The target is serine O-acetyltransferase from Bacteroides.

Target sequence: MCSYRGGGVNIHHGWGTIVLAERIGENFSVYQNVTVGYGKDGKPSIGNHVSIYSGAVVFGGITIGDHVRIAANTVVRTDIPPHSLVYGNPAVIVH

Starting nanobody, numbered sequentially along the chain: QVQLQESGGGLVQAGGSLRLSCKASGIDISDYLMTWYRQAPGKERELVALIFFFGFTRTVDSVKGRFTISRDNVQNTVYLEMNNLKPEDTAVYYCNAVDYDTNGSYWGQGTQVTVSS

Predicted structure:
């Protein structure tokens, strides 16, 4: 399984998590059963201080801004502005 | 109109098997991220398994080795094969389709799975 690791990245492969991202900023936190991966337009770019909670799915050539928190079991298919909380499916962005 | 129709739920004894189906209409499932979720009473809806457009599948740790997601693009149907069922698998199981090109998301009505001890 190919994954990217940057400074301050905590990736838990043994917990069913896969992260295939274009880039990952510093202080990235990711929990179990998370999928970050390809859409037809590429793979996500993840900013600094992003947390992705259990069971979330993030995919496609989208940009996740700095200081974003993605709640458990959330599905993210759109760009997310910095300093957002994102939850649900379809995703609801609290900015 | 997009419709997802789940079927195949029911009552089964622990150790048993069920196959859930999700028949789609109004979309081509090959253009969607297809996912099974489940919701037990008093709990939040949680991911169970997913299949990407290119055929890559994932299952969550709690069902790994017991559940398998698959699809038939000709029949426009997604399946969840559930083996060695346990009482804690008791839930309403939901099919979900998320568009790869927009943030469109569609849900079925759910099918009840009850595993007796």

All structures and outcomes described here were computed, and none was measured experimentally.

## Design 1: Leu33Arg, Phe53Gly

The Leu33Arg and Phe53Gly variant was predicted to lose much of the starting design's affinity. Leu33 in CDR1 had rested against target Phe59, and Phe53 in CDR2 against target Gly39 and Lys40. The variant could not be placed reliably. A charge beside an aromatic patch and the loss of a ring were both plausible causes.

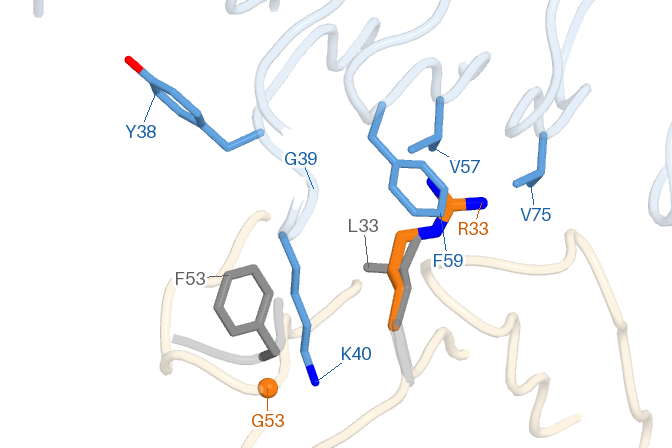
Leu33Arg and Phe53Gly overlaid on the earlier pose near target Gly39, Lys40 and Phe59, with old side chains gray, new ones orange and target residues blue. Each close-up shows one of several predicted models, with close polar atoms joined by dashes; a bond that most other predictions lack is treated as absent in the text.

## Design 2: Val98Thr, Thr102Glu

For Val98Thr with Thr102Glu, both in CDR3, the takeaway was that predicted binding deteriorated. Val98 had touched target Phe59 and Val75, whereas threonine, similar in shape but more polar, kept only Phe59. Glu102 gained a backbone hydrogen bond to target Arg77, but binder Ser105 lost its packing against target Pro90. The new hydroxyl may have suited a hydrophobic site poorly.

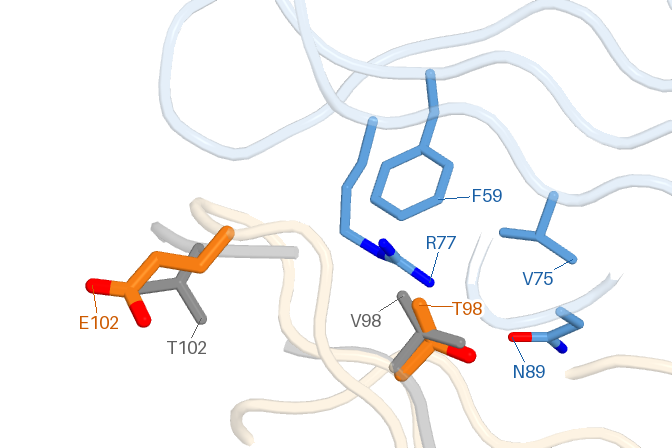
Val98Thr and Thr102Glu with target Phe59, Val75 and Arg77.

## Design 3: Val98Arg, Asp99Glu, Asp101Asn

Introducing Val98Arg, Asp99Glu and Asp101Asn sharply decreased predicted affinity, and no dependable pose emerged. The two CDR3 aspartates had only grazed the target, so the likeliest cause was the long, charged arginine where valine had fitted against target Phe59 and Val75.

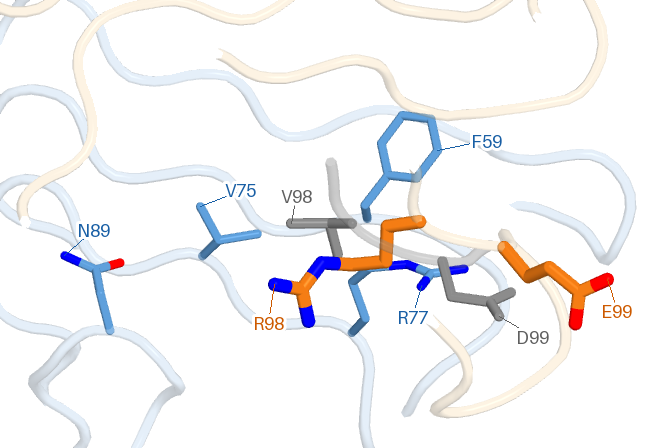
Val98Arg and Asp99Glu with target Phe59, Val75 and Arg77.

## Design 4: Phe54Asn

Phe54Asn seemed to help modelled binding, and this became the best design so far. The CDR2 phenylalanine had only brushed target Tyr38, and asparagine made no consistent contact, so the contacts did not explain the gain.

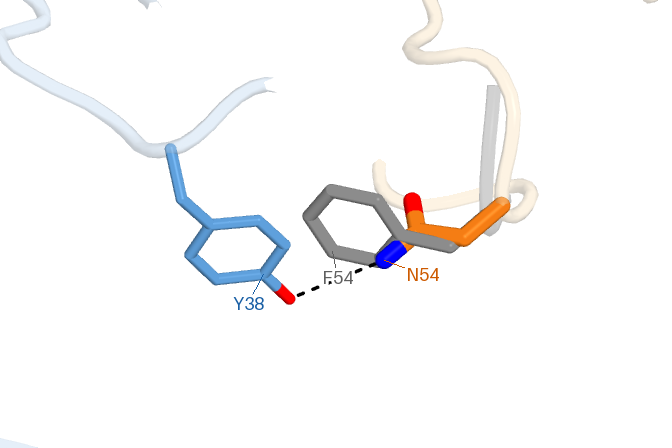
Phe54Asn with target Tyr38.

## Design 5: Tyr100Asp

Once Tyr100Asp was introduced, the predicted interaction persisted about unaltered, and the mutation was not kept. Tyr100 in CDR3 had lain against target Gly39 and Phe59, its backbone hydrogen-bonded to Arg77. Aspartate gave up Gly39 but added a salt bridge to target Arg77, packing against Lys40 and a hydrogen bond to that lysine's backbone. Binder Phe53 also reached target Phe59. The cost of stripping water from a carboxylate may have offset these gains.

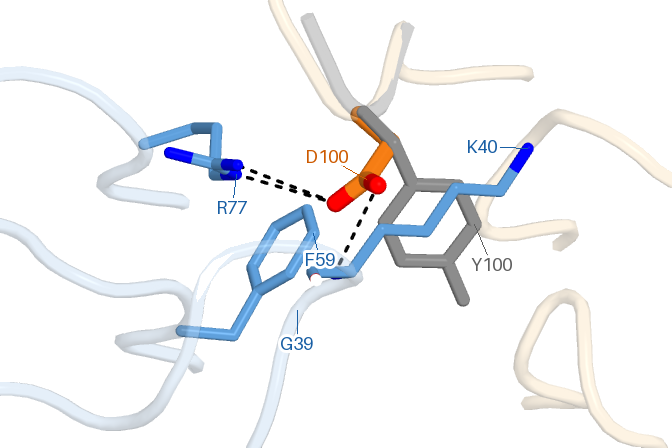
Tyr100Asp with target Gly39, Lys40, Phe59 and Arg77.

## Design 6: Arg58Asn, Asp99Pro

The Arg58Asn and Asp99Pro variant was predicted to gain affinity, and both mutations were carried forward. Like arginine, Asn58 in CDR2 touched target Ile18 and hydrogen-bonded to Thr35 and the Gly16 backbone. Pro99, like aspartate, scarcely met the target. Binder Leu50, Phe56 and Ser105 gained packing against target Thr35, Ile18 and Asn89, respectively. A shorter side chain at 58 or a stiffer CDR3 may have improved the fit.

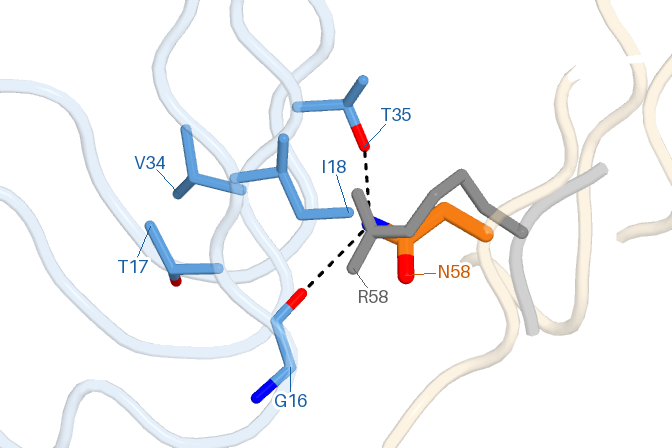
Arg58Asn with target Gly16, Ile18 and Thr35.

## Design 7: Phe52Ile, Phe53Glu, Asn54Met

With Phe52Ile, Phe53Glu and Asn54Met, predicted binding deteriorated greatly. Phe52 in CDR2 had spanned target Thr35, Gly37, Tyr38 and Phe59, while isoleucine reached only Tyr38. Glu53 hydrogen-bonded to the target's Lys40 backbone but lost Tyr38, and Met54 lost the hydrogen bond and packing that Asn54 had by then formed with that tyrosine. Binder Tyr100 also left target Phe59. New contacts elsewhere apparently could not replace so much aromatic packing.

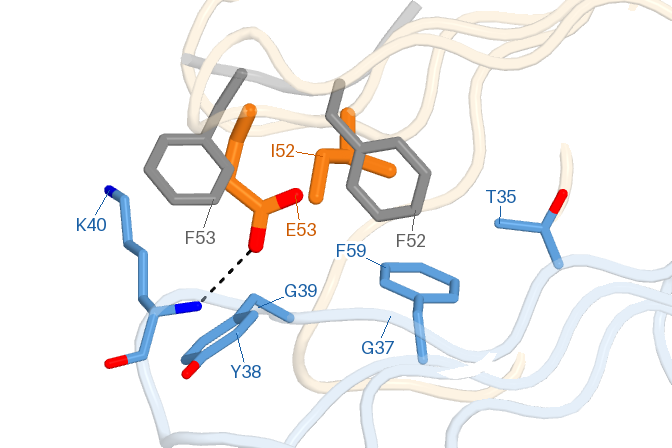
Phe52Ile and Phe53Glu with target Thr35, Tyr38, Lys40 and Phe59.

## Design 8: Phe52Trp, Val98Leu

Introducing Phe52Trp and Val98Leu decreased computed affinity. Tryptophan added target Leu20 and Val36 but lost Phe59, and leucine added target Val57. The binder shifted: its Leu33 left target Phe59, and its framework Leu47 traded target Gly55 and Asn73 for Gly16 and Ile18. The extra bulk probably won local contacts at the expense of the overall fit.

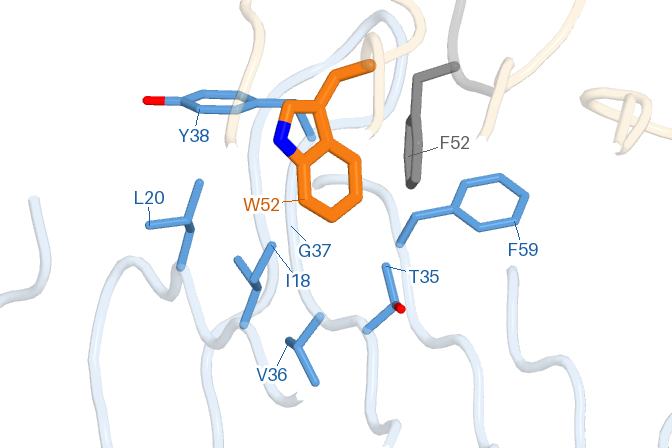
Phe52Trp with target Leu20, Thr35, Val36, Tyr38 and Phe59.

## Design 9: Ser30Ala, Phe52Val

Ser30Ala with Phe52Val seemed to hurt modelled binding. Position 30 in CDR1 only skimmed target Lys40 either way, while Val52 held none of phenylalanine's contacts. Losing the ring was the likelier cause, despite a new hydrogen bond from binder Asp61 to target Asn33.

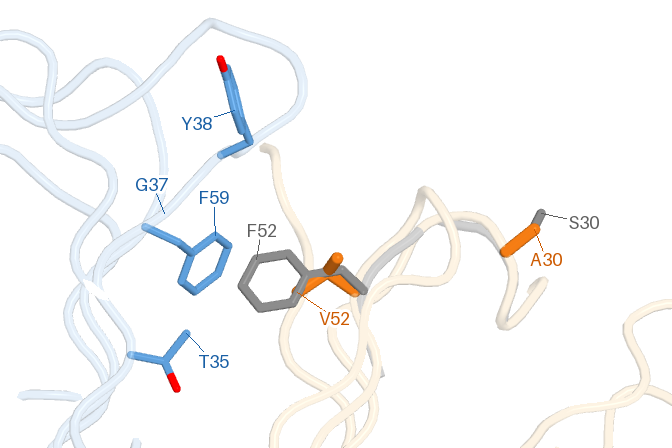
Phe52Val and Ser30Ala with target Thr35, Gly37, Tyr38 and Phe59.

## Design 10: Leu33Glu, Leu50Phe

Once Leu33Glu and Leu50Phe were introduced, the predicted interaction weakened severely, leaving no trustworthy pose. Leu33 had covered target Phe59, and Leu50 in CDR2 target Thr35 and Val57. Glutamate may have brought charge into a nonpolar patch, and phenylalanine may have crowded it.

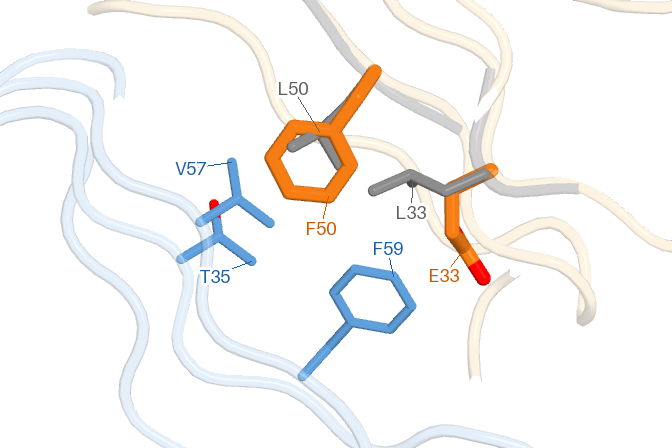
Leu50Phe and Leu33Glu overlaid on the earlier pose near target Thr35, Val57 and Phe59.

## Design 11: Asn54Arg, Asn96Gln, Pro99Arg

The Asn54Arg, Asn96Gln and Pro99Arg variant was predicted to lose a great deal of affinity, and its placement was uncertain. Asn54 had hydrogen-bonded to target Tyr38, and Asn96 in CDR3 to target Asn89. A longer amide could have spoiled the latter bond, while Arg99 would have removed proline's rigidity and put positive charge near target Arg77.

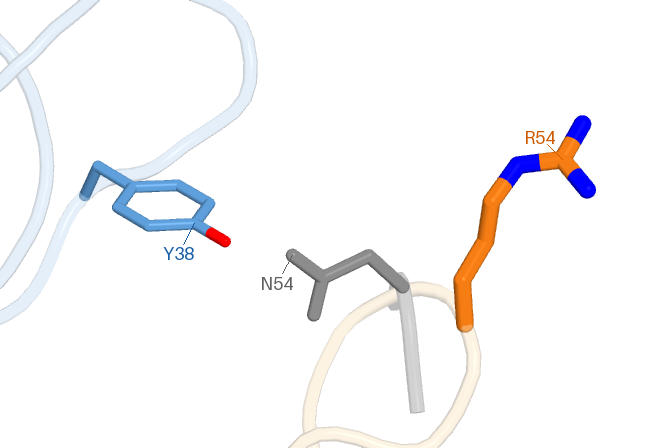
Asn54Arg overlaid on the earlier pose near target Tyr38.

## Design 12: Tyr100Glu

The takeaway for Tyr100Glu was that predicted binding held roughly steady, so tyrosine stayed. Like aspartate earlier, glutamate formed a salt bridge with target Arg77 and a hydrogen bond to the Lys40 backbone. It also lost target Phe59 and approached the negatively charged Asp41, which may have cancelled the benefit.

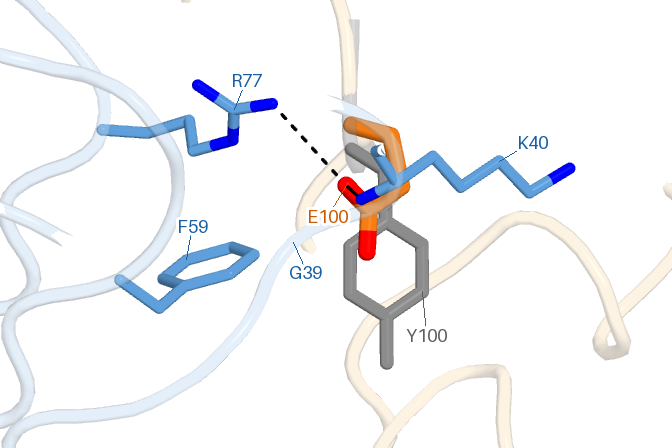
Tyr100Glu with target Gly39, Lys40, Phe59 and Arg77.

## Design 13: Phe53Pro, Tyr100Asp, Gly104Ala

Introducing Phe53Pro, Tyr100Asp and Gly104Ala increased predicted affinity, making this the best design so far. Asp100 kept tyrosine's contacts, engaged target Lys40 and formed a salt bridge with Arg77, although it lay near Asp41. Neither Pro53 nor Ala104 held a lasting contact, and binder Asp31 lost its salt bridge to target Lys40. However, binder Leu33 and Phe52 both reached target Val57, and binder Asn103 bonded to the target's Arg77 backbone. Because Tyr100Asp alone had been neutral in an earlier background, the gain may have depended on the combination reshaping the loops.

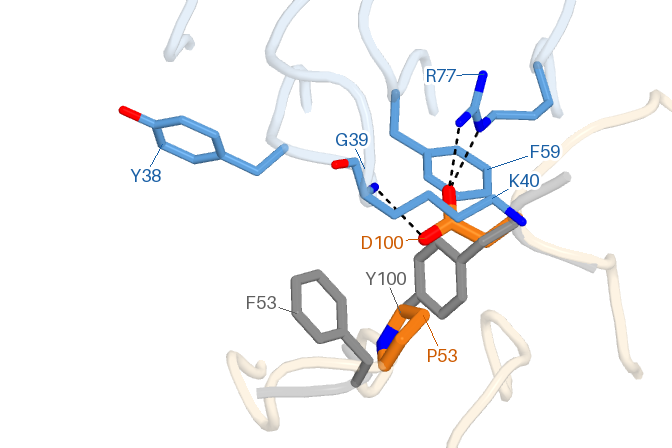
Tyr100Asp and Phe53Pro with target Tyr38, Lys40, Phe59 and Arg77.

## Design 14: Leu50Phe, Asp101Ser, Ser105Phe

Leu50Phe, Asp101Ser and Ser105Phe together seemed to hurt modelled binding badly, and no convincing pose was found. Leu50 had touched target Val57, while Ser105 in CDR3 had hydrogen-bonded to target Asn89 and nestled against Pro90. Binder Asp101 had been peripheral. Either new ring may have been too large for its site.

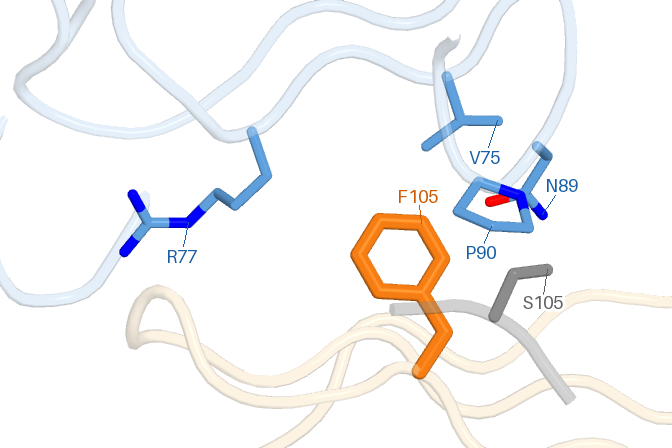
Ser105Phe with target Val75, Arg77, Asn89 and Pro90.

## Design 15: Asn54Arg, Ser105Ala

Once Asn54Arg and Ser105Ala were introduced, the predicted interaction stayed much the same, and neither was kept. Arg54, like the asparagine here, only grazed the target. Ala105 lost the hydrogen bond to target Asn89 but still packed against Asn89 and Pro90, suggesting that small size mattered more than the hydroxyl. The result also made Arg54 a less likely explanation for design 11.

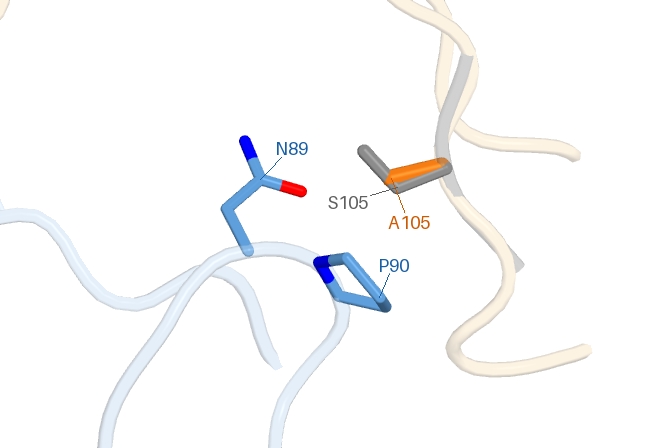
Ser105Ala with target Asn89 and Pro90.

## Design 16: Asn103Leu

The Asn103Leu variant was predicted to lose affinity. Asn103 in CDR3 had hydrogen-bonded to the target's Arg77 and Thr78 backbone and the Thr78 side chain, while packing against Thr78 and Ala91. Leucine, similar in size but lacking the amide, merely brushed Thr78, and binder Phe52 lost target Val57. This single mutation pointed to a need for polar groups here.

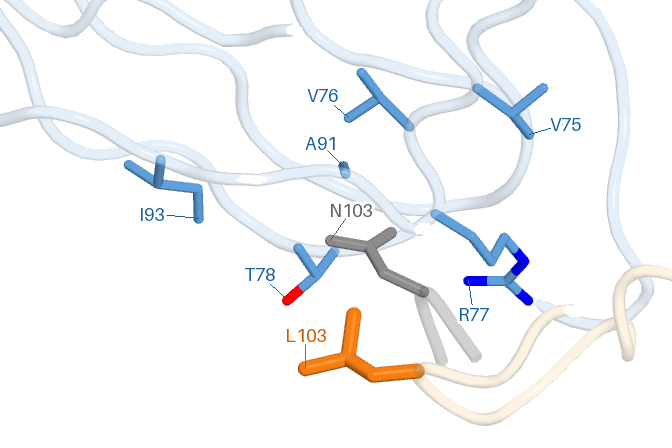
Asn103Leu with target Arg77, Thr78 and Ala91.

## Design 17: Asn58Val, Asn96Leu, Asp100Tyr

With Asn58Val, Asn96Leu and Asp100Tyr, predicted binding deteriorated steeply, and the binder had no reliable placement. Valine and leucine side chains could not reproduce the asparagines' hydrogen bonds to target Gly16, Thr35 and Asn89, nor tyrosine the salt bridge to Arg77. Since earlier designs had accommodated Tyr100, the lost amides were the stronger suspects.

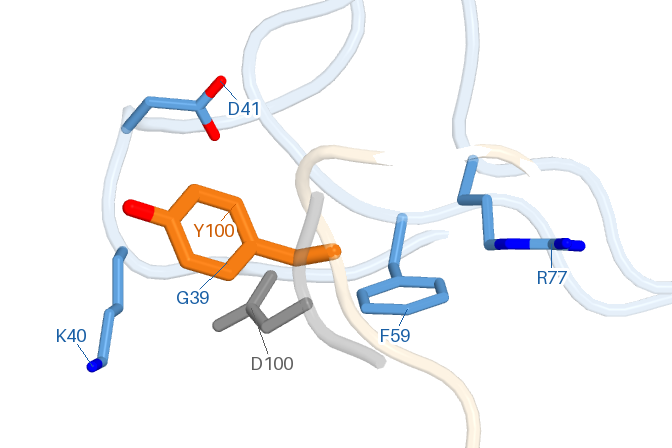
Asp100Tyr with target Lys40, Asp41, Phe59 and Arg77.

## What this target wants from a binder

Design 13 was the best overall, with far better predicted binding than the start. It carried Phe53Pro, Phe54Asn, Arg58Asn, Asp99Pro, Tyr100Asp and Gly104Ala.

Final sequence: QVQLQESGGGLVQAGGSLRLSCKASGIDISDYLMTWYRQAPGKERELVALIFPNGFTNTVDSVKGRFTISRDNVQNTVYLEMNNLKPEDTAVYYCNAVPDDTNASYWGQGTQVTVSS

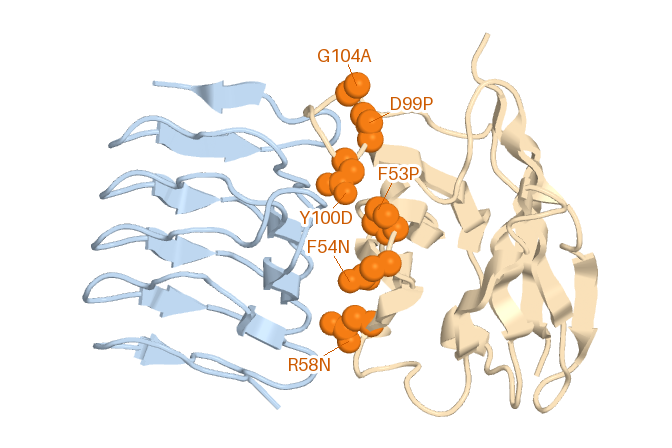
The final complex, with the target pale blue, the binder pale orange and side chains that differ from the start as orange spheres.

The predictions favored a closely fitted hydrophobic center, with binder Leu33, Leu50, Phe52 and Val98 covering target Val57, Phe59 and Val75. Every design that altered these binder residues fared worse, though each carried several mutations. Framework Leu47, Val60, Asp61 and Trp107 added contacts but were never varied.

Around that center, the predictions favored short polar side chains: Asn58 facing target Gly16 and Thr35, Asn96 facing target Asn89 and, with the most direct support, Asn103 facing target Arg77 and Thr78. Binder position 100 accepted tyrosine or an acid that paired with target Arg77, position 105 suited a small residue, and position 54 preferred asparagine to phenylalanine. Prolines at 53 and 99 appeared in improved designs only alongside other mutations.

The predictions argued against adding charge or bulk to the hydrophobic center, shrinking Phe52, and replacing the hydrogen-bonding asparagines with nonpolar residues.